Fitting a nanobody to the loops of an ArsR/SmtB transcription factor

A surface rich in polar and charged groups poses a chemical problem for any binder. Water already satisfies those groups, so an incoming protein has to replace the hydrogen bonds it displaces while finding enough nonpolar surface to rest against. The site studied here, on an ArsR/SmtB family transcription factor from Haladaptatus, was of this kind: a patch of loops, helices and a short stretch of strand, lined mostly with hydrophilic side chains.

The target sequence was: MVQSESRRLDAVFSALSDRKRRRIIDHLSKETDGTATVSELAALSDDPTHSQVHLRHVHLPRLNETKLVEYDARSETVRYRGNQSLEKVISCCLDSDPAL

The starting binder was a nanobody (VHH): QVQLQESGGGLVQAGGSLRLSCAASERISSFSTVGWFRQGPGKEREFAAAIRLFNDYTYYADSVKGRFTISRDNDKNTVYLQMNSLKPDDTAVYYCAASEGYGGGGINNEAGYDYWGQGTQVTVSS

Here is the predicted structure of the unmutated complex.
């Protein structure tokens, strides 16, 4: 319990260190159904084809470790799950992010 | 054990207003999301409105946008649904629901909500 929660908190801080991942979290938290496809997330960037590669291999696996977001590589679908205690940490970081 | 209690329902004429309250037995800041669902006569229960507590982002069903406003008061441990410009089609039992954030689906999906109140009746006469 304590060990797994500590690892999840570490994953959240790692995820928050990157501006693209913060934008993904913010975007998903504001979708009514809480979901997006890899293609939809990639379309938010200037280079969607390159963005899809980075989403699949770097960003979405990192976000999946947080358990705040679930990534299903087979369907290429991302879902916002939420978590109250982790969301308090995220709100501080998102409020301070000028890119949001 | 978390309990949610709705209040503020009643009979109102079309064009009128009501404010529903959802009081929680625990601090509402301990939830990820609080929402309102409603079930009209002969209909399935449907999403009406929700608030994501960490960023105060609000969501509304298309049928209520512009007329309903969800808000919260942490000091009173309560979430409100202000319902203006009520129509007979708004007649329903209104349920408050709360999620801790480990459930599935979007904010408009009943399956993602862990705790439910017993409901309060709203009747809008023409």
């Amino acid at each position: 319990m304590v060990q797994s929660e500590s690892r999840r908190l570490d994953a959240v801080f790692s995820a928050l260190s990157d501006r693209k991942r913060r934008r993904i979290i913010d975007h998903l938290s504001k979708e009514t159904d809480g979901t997006a496809t890899v293609s939809e997330l990639a379309a938010l960037s200037d280079d969607p084809t390159h963005s899809q590669v980075h989403l699949r291999h770097v960003h979405l696996p990192r976000l999946n470790e947080t358990k705040l977001v679930e990534y299903d590589a087979r369907s290429e679908t991302v879902r916002y799950r939420g978590n109250q205690s982790l969301e308090k940490v995220i709100s501080c970081c998102l409020d301070s992010d000028p890119a949001l | 054990q978390v309990q949610l209690q709705e209040s503020g329902g009643g009979l109102v004429q079309a064009g009128g207003s009501l404010r529903l309250s959802c009081a929680a037995s625990e601090r509402i800041s301990s939830f990820s999301t609080v929402g309102w669902f409603r079930q009209g006569p002969g209909k399935e229960r449907e999403f009406a409105a929700a608030i994501r507590l960490f960023n105060d982002y609000t969501y509304y069903a298309d049928s209520v946008k512009g007329r309903f406003t969800i808000s919260r008061d942490n000091d009173k441990n309560t979430v409100y649904l202000q319902m203006n410009s009520l129509k007979p089609d708004d007649t329903a039992v209104y349920y408050c629901a709360a999620s801790e954030g480990y459930g599935g689906g979007g904010i408009n999906n009943e399956a993602g909500y862990d705790y439910w109140g017993q409901g309060t009746q709203v009747t809008v006469s023409s």

Residues are numbered sequentially along each chain, without an antibody numbering scheme. Every structure and binding outcome below was predicted by computation, and none rests on a measured affinity. A script chose the mutations, and each variant was built on and compared with the template, meaning the best design up to that point.

1. G105Y, in CDR3, left predicted binding about the same, and the template was kept. The glycine had only grazed target D33 and Y80, and the tyrosine found no lasting partner. The large ring appeared to be tolerated without adding anything to the interface.

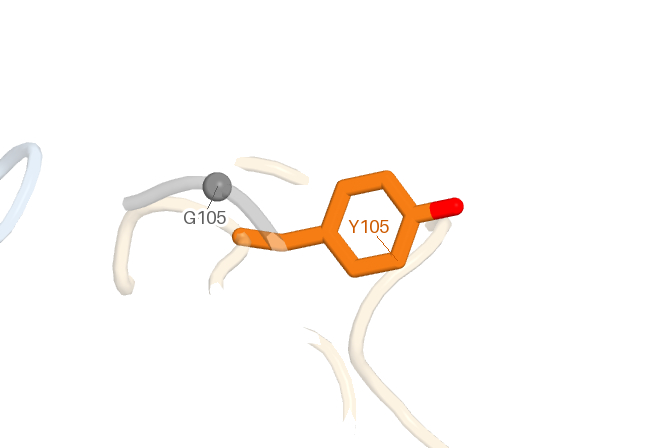
G105Y, with no target residue near enough to draw; close-ups show the old side chain in gray, the new one in orange and target residues in blue. These views use one predicted model apiece and draw its polar contacts as dashes; a bond that most other predictions lack is treated as absent in the text.

2. Y59S, in CDR2, was predicted to strengthen binding and was carried forward. The tyrosine had hydrogen-bonded to the backbone of target S29 and lain against K30 and T32, whereas serine touched and hydrogen-bonded to T32. Nearby, binder Y57 gained packing against target E31 and a hydrogen bond to T32. The smaller side chain may have let its neighbour settle more closely onto this loop.

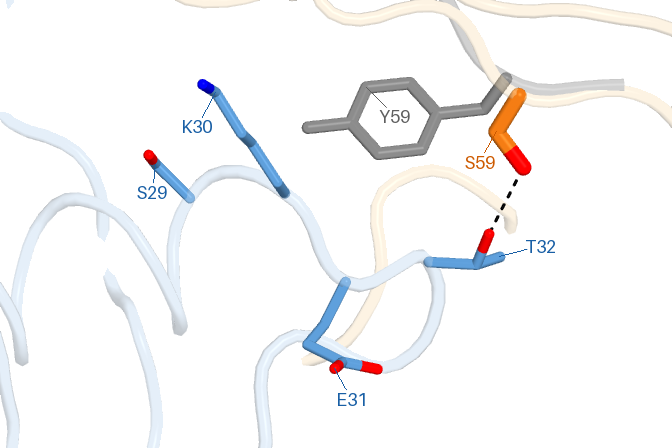
Y59S beside target S29, K30, E31 and T32.

3. S29D and S32D in CDR1, with G105L in CDR3, underperformed badly in silico and were discarded. In the template, binder S32 hydrogen-bonded to target E87, while the other mutated positions made only glancing contacts. The variant could not be placed reliably on the target. An aspartate facing E87 could have been repelled, though no single mutation could be blamed.

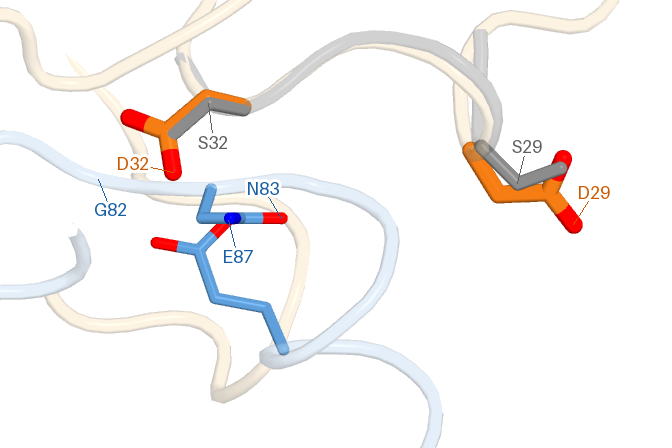
S32D and S29D laid onto the template's pose, with target G82, N83 and E87.

4. For F54T in CDR2 and G105A in CDR3, the predicted effect was strongly negative, so the template stood. Binder F54 had rested against target S29, E87 and I90, while G105 made little contact. No dependable binding mode emerged for the variant. Threonine offers much less nonpolar surface than a phenyl ring, a plausible cause that this pairing did not isolate.

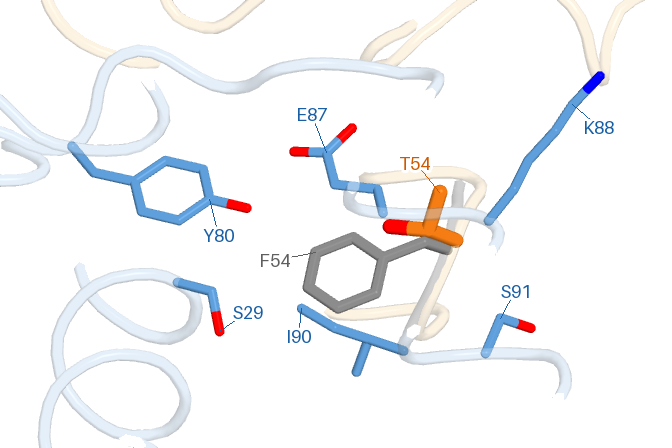
F54T superimposed on the template's pose, among target S29, Y80, E87, K88, I90 and S91.

5. F54L and Y57W, both in CDR2, were predicted to weaken binding greatly, and neither was kept. Binder F54 had covered the patch around target I90, and binder Y57 had lain along target K30 and E31 while hydrogen-bonding to T32. The new complex was too uncertain to read. Leucine remains hydrophobic and tryptophan aromatic, so shape probably mattered at one or both positions.

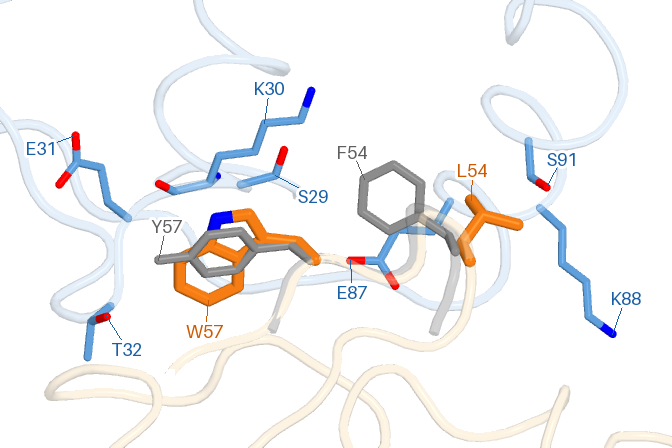
F54L and Y57W laid onto the template's pose, with target S29, K30, E31, T32, E87, K88 and S91.

6. S32N in CDR1, with Y102F and G105V in CDR3, had a large negative predicted effect and was dropped. The template had hydrogen bonds from binder S32 to target E87 and from the backbone of binder Y102 to target R81. Asparagine may have been too bulky at position 32, but without a trustworthy model of the complex the cause stayed open.

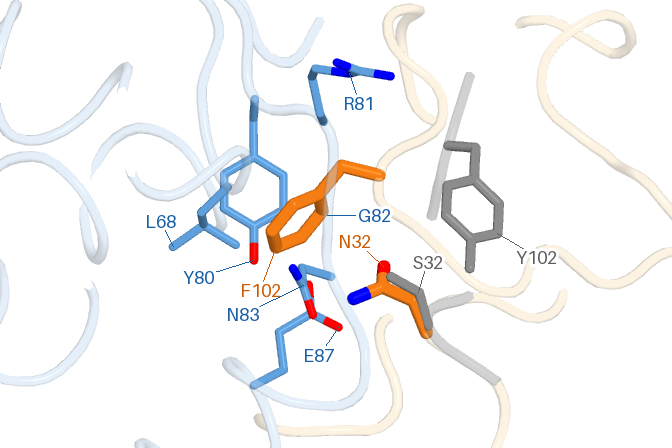
Y102F and S32N overlaid on the template's pose, near target L68, Y80, R81, G82, N83 and E87.

7. Y57H, in CDR2, underperformed in silico, and the tyrosine stayed. Histidine still leaned on target K30 and hydrogen-bonded to its backbone, but it lost the packing against E31 and the hydrogen bonds to T32. Binder S32 gained contact with target Q84, apparently too little to compensate. The smaller, more polar ring seemed to cover the loop less well.

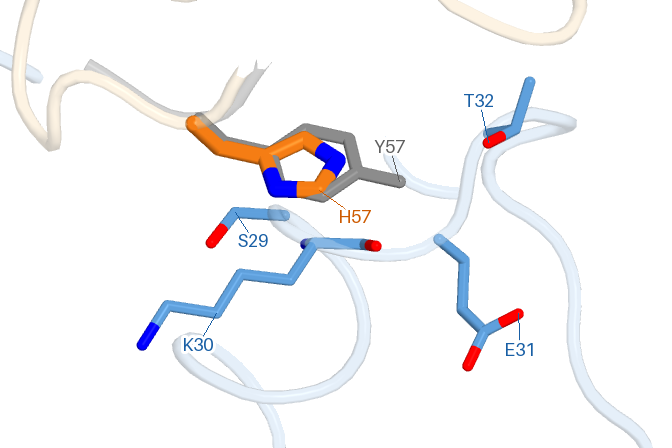
Y57H alongside target S29, K30, E31 and T32.

8. S59N, in CDR2, was predicted to weaken binding and was not adopted. Like serine, asparagine touched and hydrogen-bonded to target T32. The difference lay at binder Y57, which lost the E31 packing and T32 hydrogen bond it had gained in variant 2. This suggested that a small residue at 59 helped partly by leaving room for its neighbour.

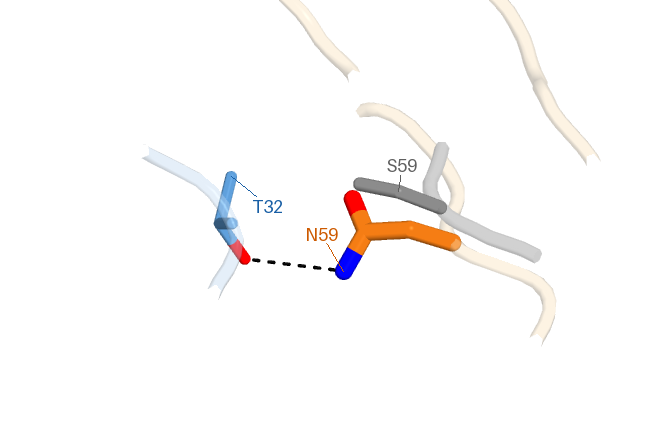
S59N next to target T32.

9. E100L, Y102E and I107V, all in CDR3, together outperformed the template in silico and became part of it. Binder L100 made a backbone-to-backbone hydrogen bond with target Q84, which the glutamate had only brushed. Binder E102 formed a salt bridge with target R8, added backbone pairing with R81 and G82, and touched and hydrogen-bonded to N83. Binder V107 preserved the contacts with target T32, and binder S32 gained packing against Q84. A closer backbone fit may have driven the gain, although the credit could not be divided.

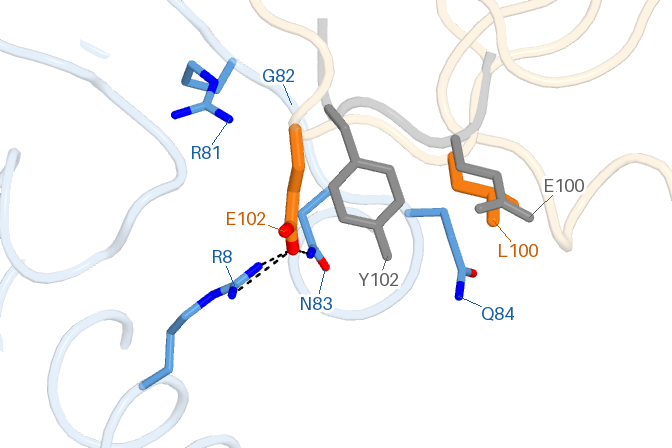
Y102E and E100L with target R8, R81, G82, N83 and Q84.

10. With S32G in CDR1 and G105V in CDR3, the predicted effect was positive, giving a new template. Glycine gave up the serine's hydrogen bond to target E87 and packing against Q84, while valine merely skimmed target D33. Binder Y57 lost its hydrogen bonds to target T32, and the salt bridge to target R8 went too. In exchange, binder R52 bonded to the backbone of target E31, binder E102 settled against target Y80, and binder G103 paired backbones with target R81. Either mutation may have let the loops reseat.

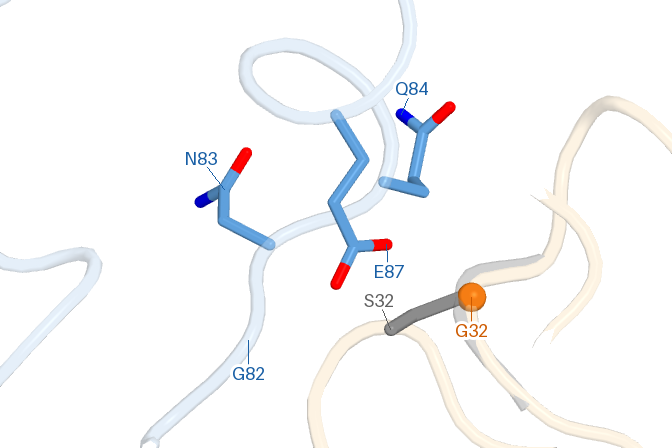
S32G near target G82, N83, Q84 and E87.

11. G32D, S59Y and E102F, one in each CDR, were predicted to weaken binding sharply and were rejected. Binder D32 brought a negative charge close to target E87, and binder F102 lost the glutamate's hold on target Y80 and R81. The pose shifted: binder Y59 spread across target S29 to T32 and framework F47 met T32, but binder R52 lost contacts with target S29 and E31. Charge repulsion and a loosened CDR3 were both plausible contributors.

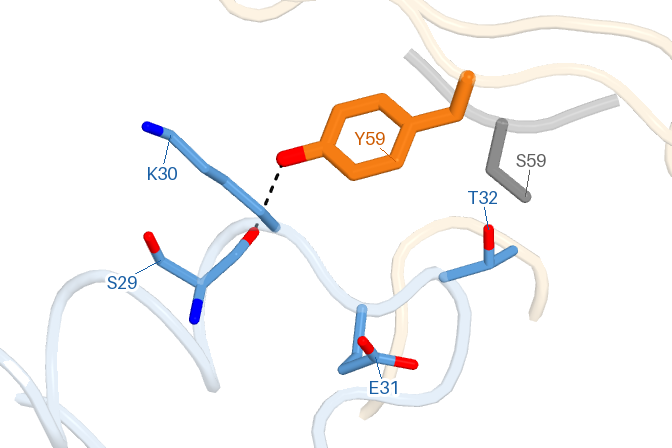
S59Y with target S29, K30, E31 and T32.

12. S29D in CDR1, L53I in CDR2 and G112A in CDR3 were together predicted to strengthen binding, and all were carried forward. The backbone of binder D29 hydrogen-bonded to target Q84, where the serine had made only faint contact. Positions 53 and 112 had no persistent target partner before or after. The contacts explained little here, and indirect effects on loop shape remained possible.

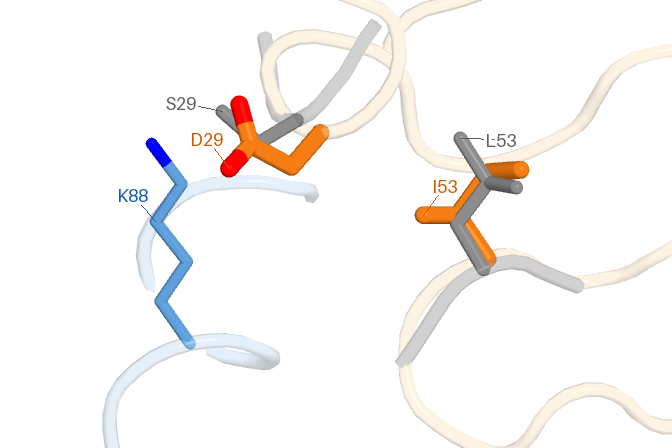
S29D and L53I, shown with target K88.

13. G104A, in CDR3, underperformed by a wide margin in silico, so glycine was retained. It had sat lightly against target R79, Y80 and R81, and alanine added a hydrogen bond from its backbone to R79. However, binder R52 and Y57 lost their contacts with target E31, and binder L100 lost its backbone bond to target Q84. One extra methyl group apparently disturbed the whole fit, perhaps because the loop needed glycine's small size or backbone freedom.

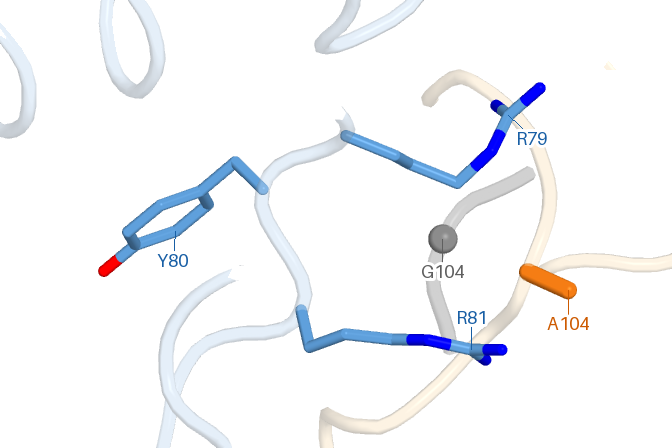
G104A beside target R79, Y80 and R81.

14. The predicted effect of G32Y, in CDR1, was severely negative, and the template was unchanged. Glycine had been just within reach of target Q84 and E87. With tyrosine, the nanobody had no well-defined placement. Crowding was a likely explanation, since a glycine with few contacts need not have room around it for a ring.

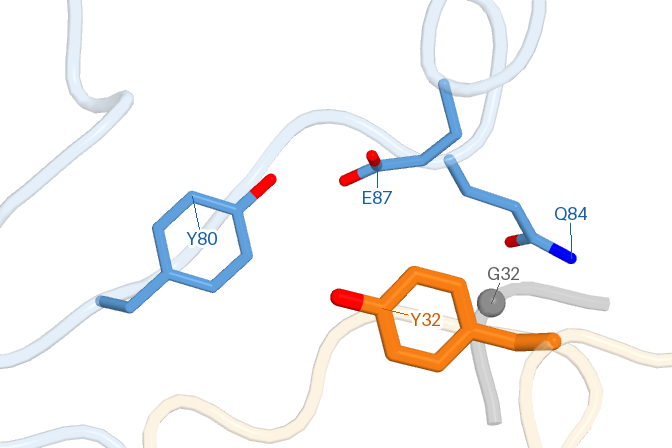
G32Y with target Y80, Q84 and E87.

15. S30N in CDR1, with L100F and G104T in CDR3, was predicted to weaken binding substantially and was set aside. The backbone of binder N30 gained a hydrogen bond to target Q84, but position 100 lost its own. Binder T104 hardly engaged the target, and binder E102 traded packing against target Y80 for a hydrogen bond to N83. Binder R52 and Y57 again let go of target E31, an echo of G104A suggesting that position 104 contributed.

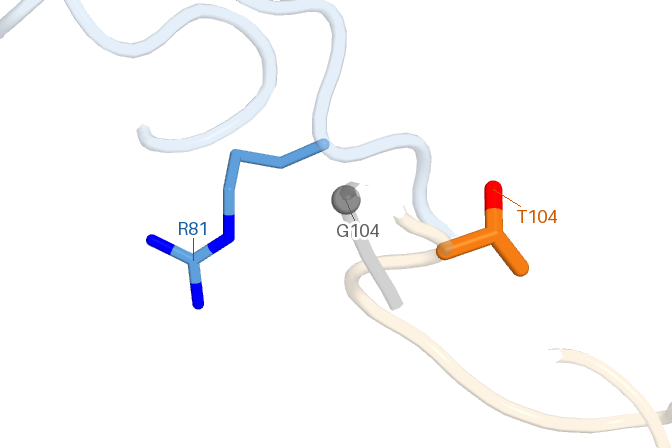
G104T near target R81, with the old binder laid onto the new pose.

16. D29Q, Y57H and G106D, spanning the three CDRs, heavily underperformed in silico and went no further. In the template, binder D29 bonded through its backbone to target Q84, binder Y57 held target K30 and E31, and binder G106 skirted target T32 and D33. The variant gave no credible bound arrangement. Y57H had already been unfavorable alone, and a new carboxylate near target D33 may have added repulsion.

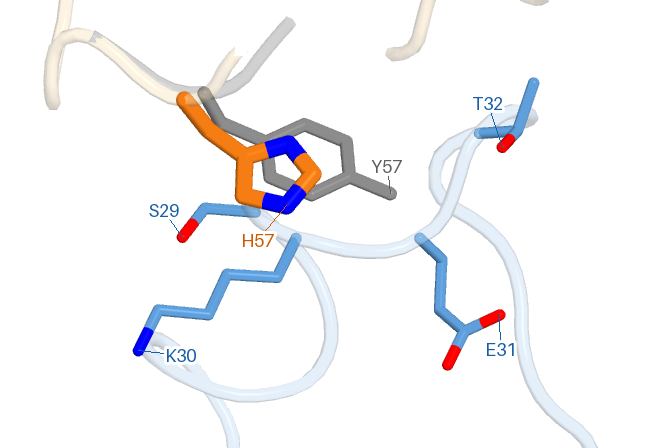
Y57H shown with target S29, K30, E31 and T32.

17. Y57F, in CDR2, was essentially neutral in silico, and the template kept its tyrosine. Phenylalanine lost the hydrogen bond to the backbone of target K30 but still lay against K30 and E31. Set beside the histidine result, this implied that the six-membered ring's packing mattered more than the hydroxyl.

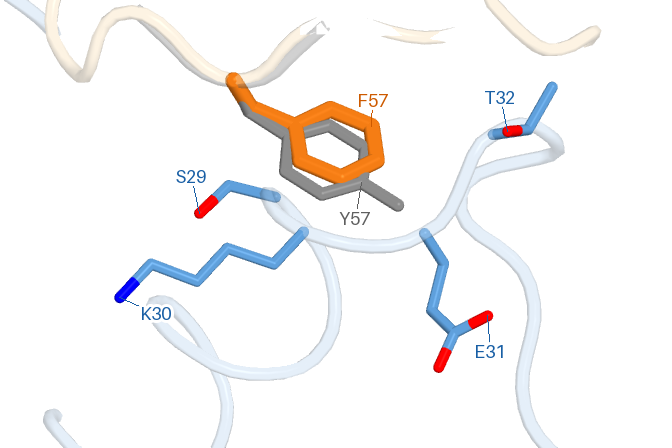
Y57F alongside target S29, K30, E31 and T32.

18. S30L in CDR1, with L100S and N108D in CDR3, had a strongly negative predicted effect and was not kept. The backbone of binder L30 gained a hydrogen bond to target Q84 as position 100 lost one, while position 108 still rested on target T32. Elsewhere, binder R52 came away from target Y80, and binder R27 approached the similarly charged target K88. Any of these losses, or the repulsion, could have contributed.

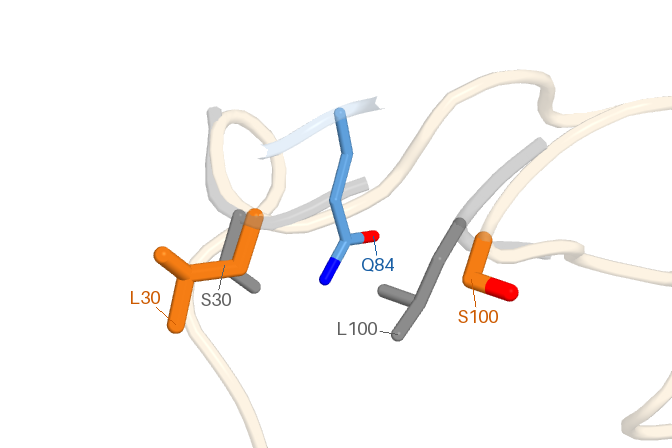
L100S and S30L around target Q84.

The best design overall was variant 12, which far outperformed the starting nanobody in silico and had a confidently predicted interface. It carried S29D, S32G, L53I, Y59S, E100L, Y102E, G105V, I107V and G112A.

Its sequence was: QVQLQESGGGLVQAGGSLRLSCAASERIDSFGTVGWFRQGPGKEREFAAAIRIFNDYTSYADSVKGRFTISRDNDKNTVYLQMNSLKPDDTAVYYCAASLGEGGVGVNNEAAYDYWGQGTQVTVSS

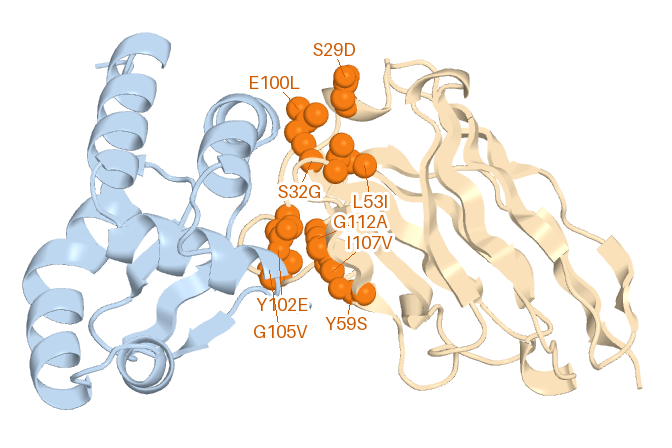
The whole final complex, with the target in pale blue, the binder in pale orange and side chains that differ from the start as orange spheres.

The predictions favored a binder whose CDR2 gripped the target with side chains. Binder R52 hydrogen-bonded to the backbone of target S29 and E31 and leaned on Y80, while binder N55 bonded to target S29, though neither was varied. Binder F54 covered target S29, E87, I90 and S91, and both multi-mutation variants that replaced it fared poorly. Position 57 suited tyrosine or phenylalanine along target K30 and E31, and position 59 did best with a small serine against target T32.

In CDR3, the predictions favored backbone pairing: binder L100 with target Q84, binder E102 and G103 with target R81, and binder V107 with target T32. Leucine at 100 and glutamate at 102 supported that arrangement, although neither was tested alone. Glycine was preferred at binder positions 32 and 104, whereas 105 accepted larger residues. The models argued against bulk at 32, 59 or 104, against histidine at 57 and, more tentatively, against an acidic side chain facing target E87. On this polar surface, they favored preserving the fit of neighbouring loops over gaining an isolated hydrogen bond.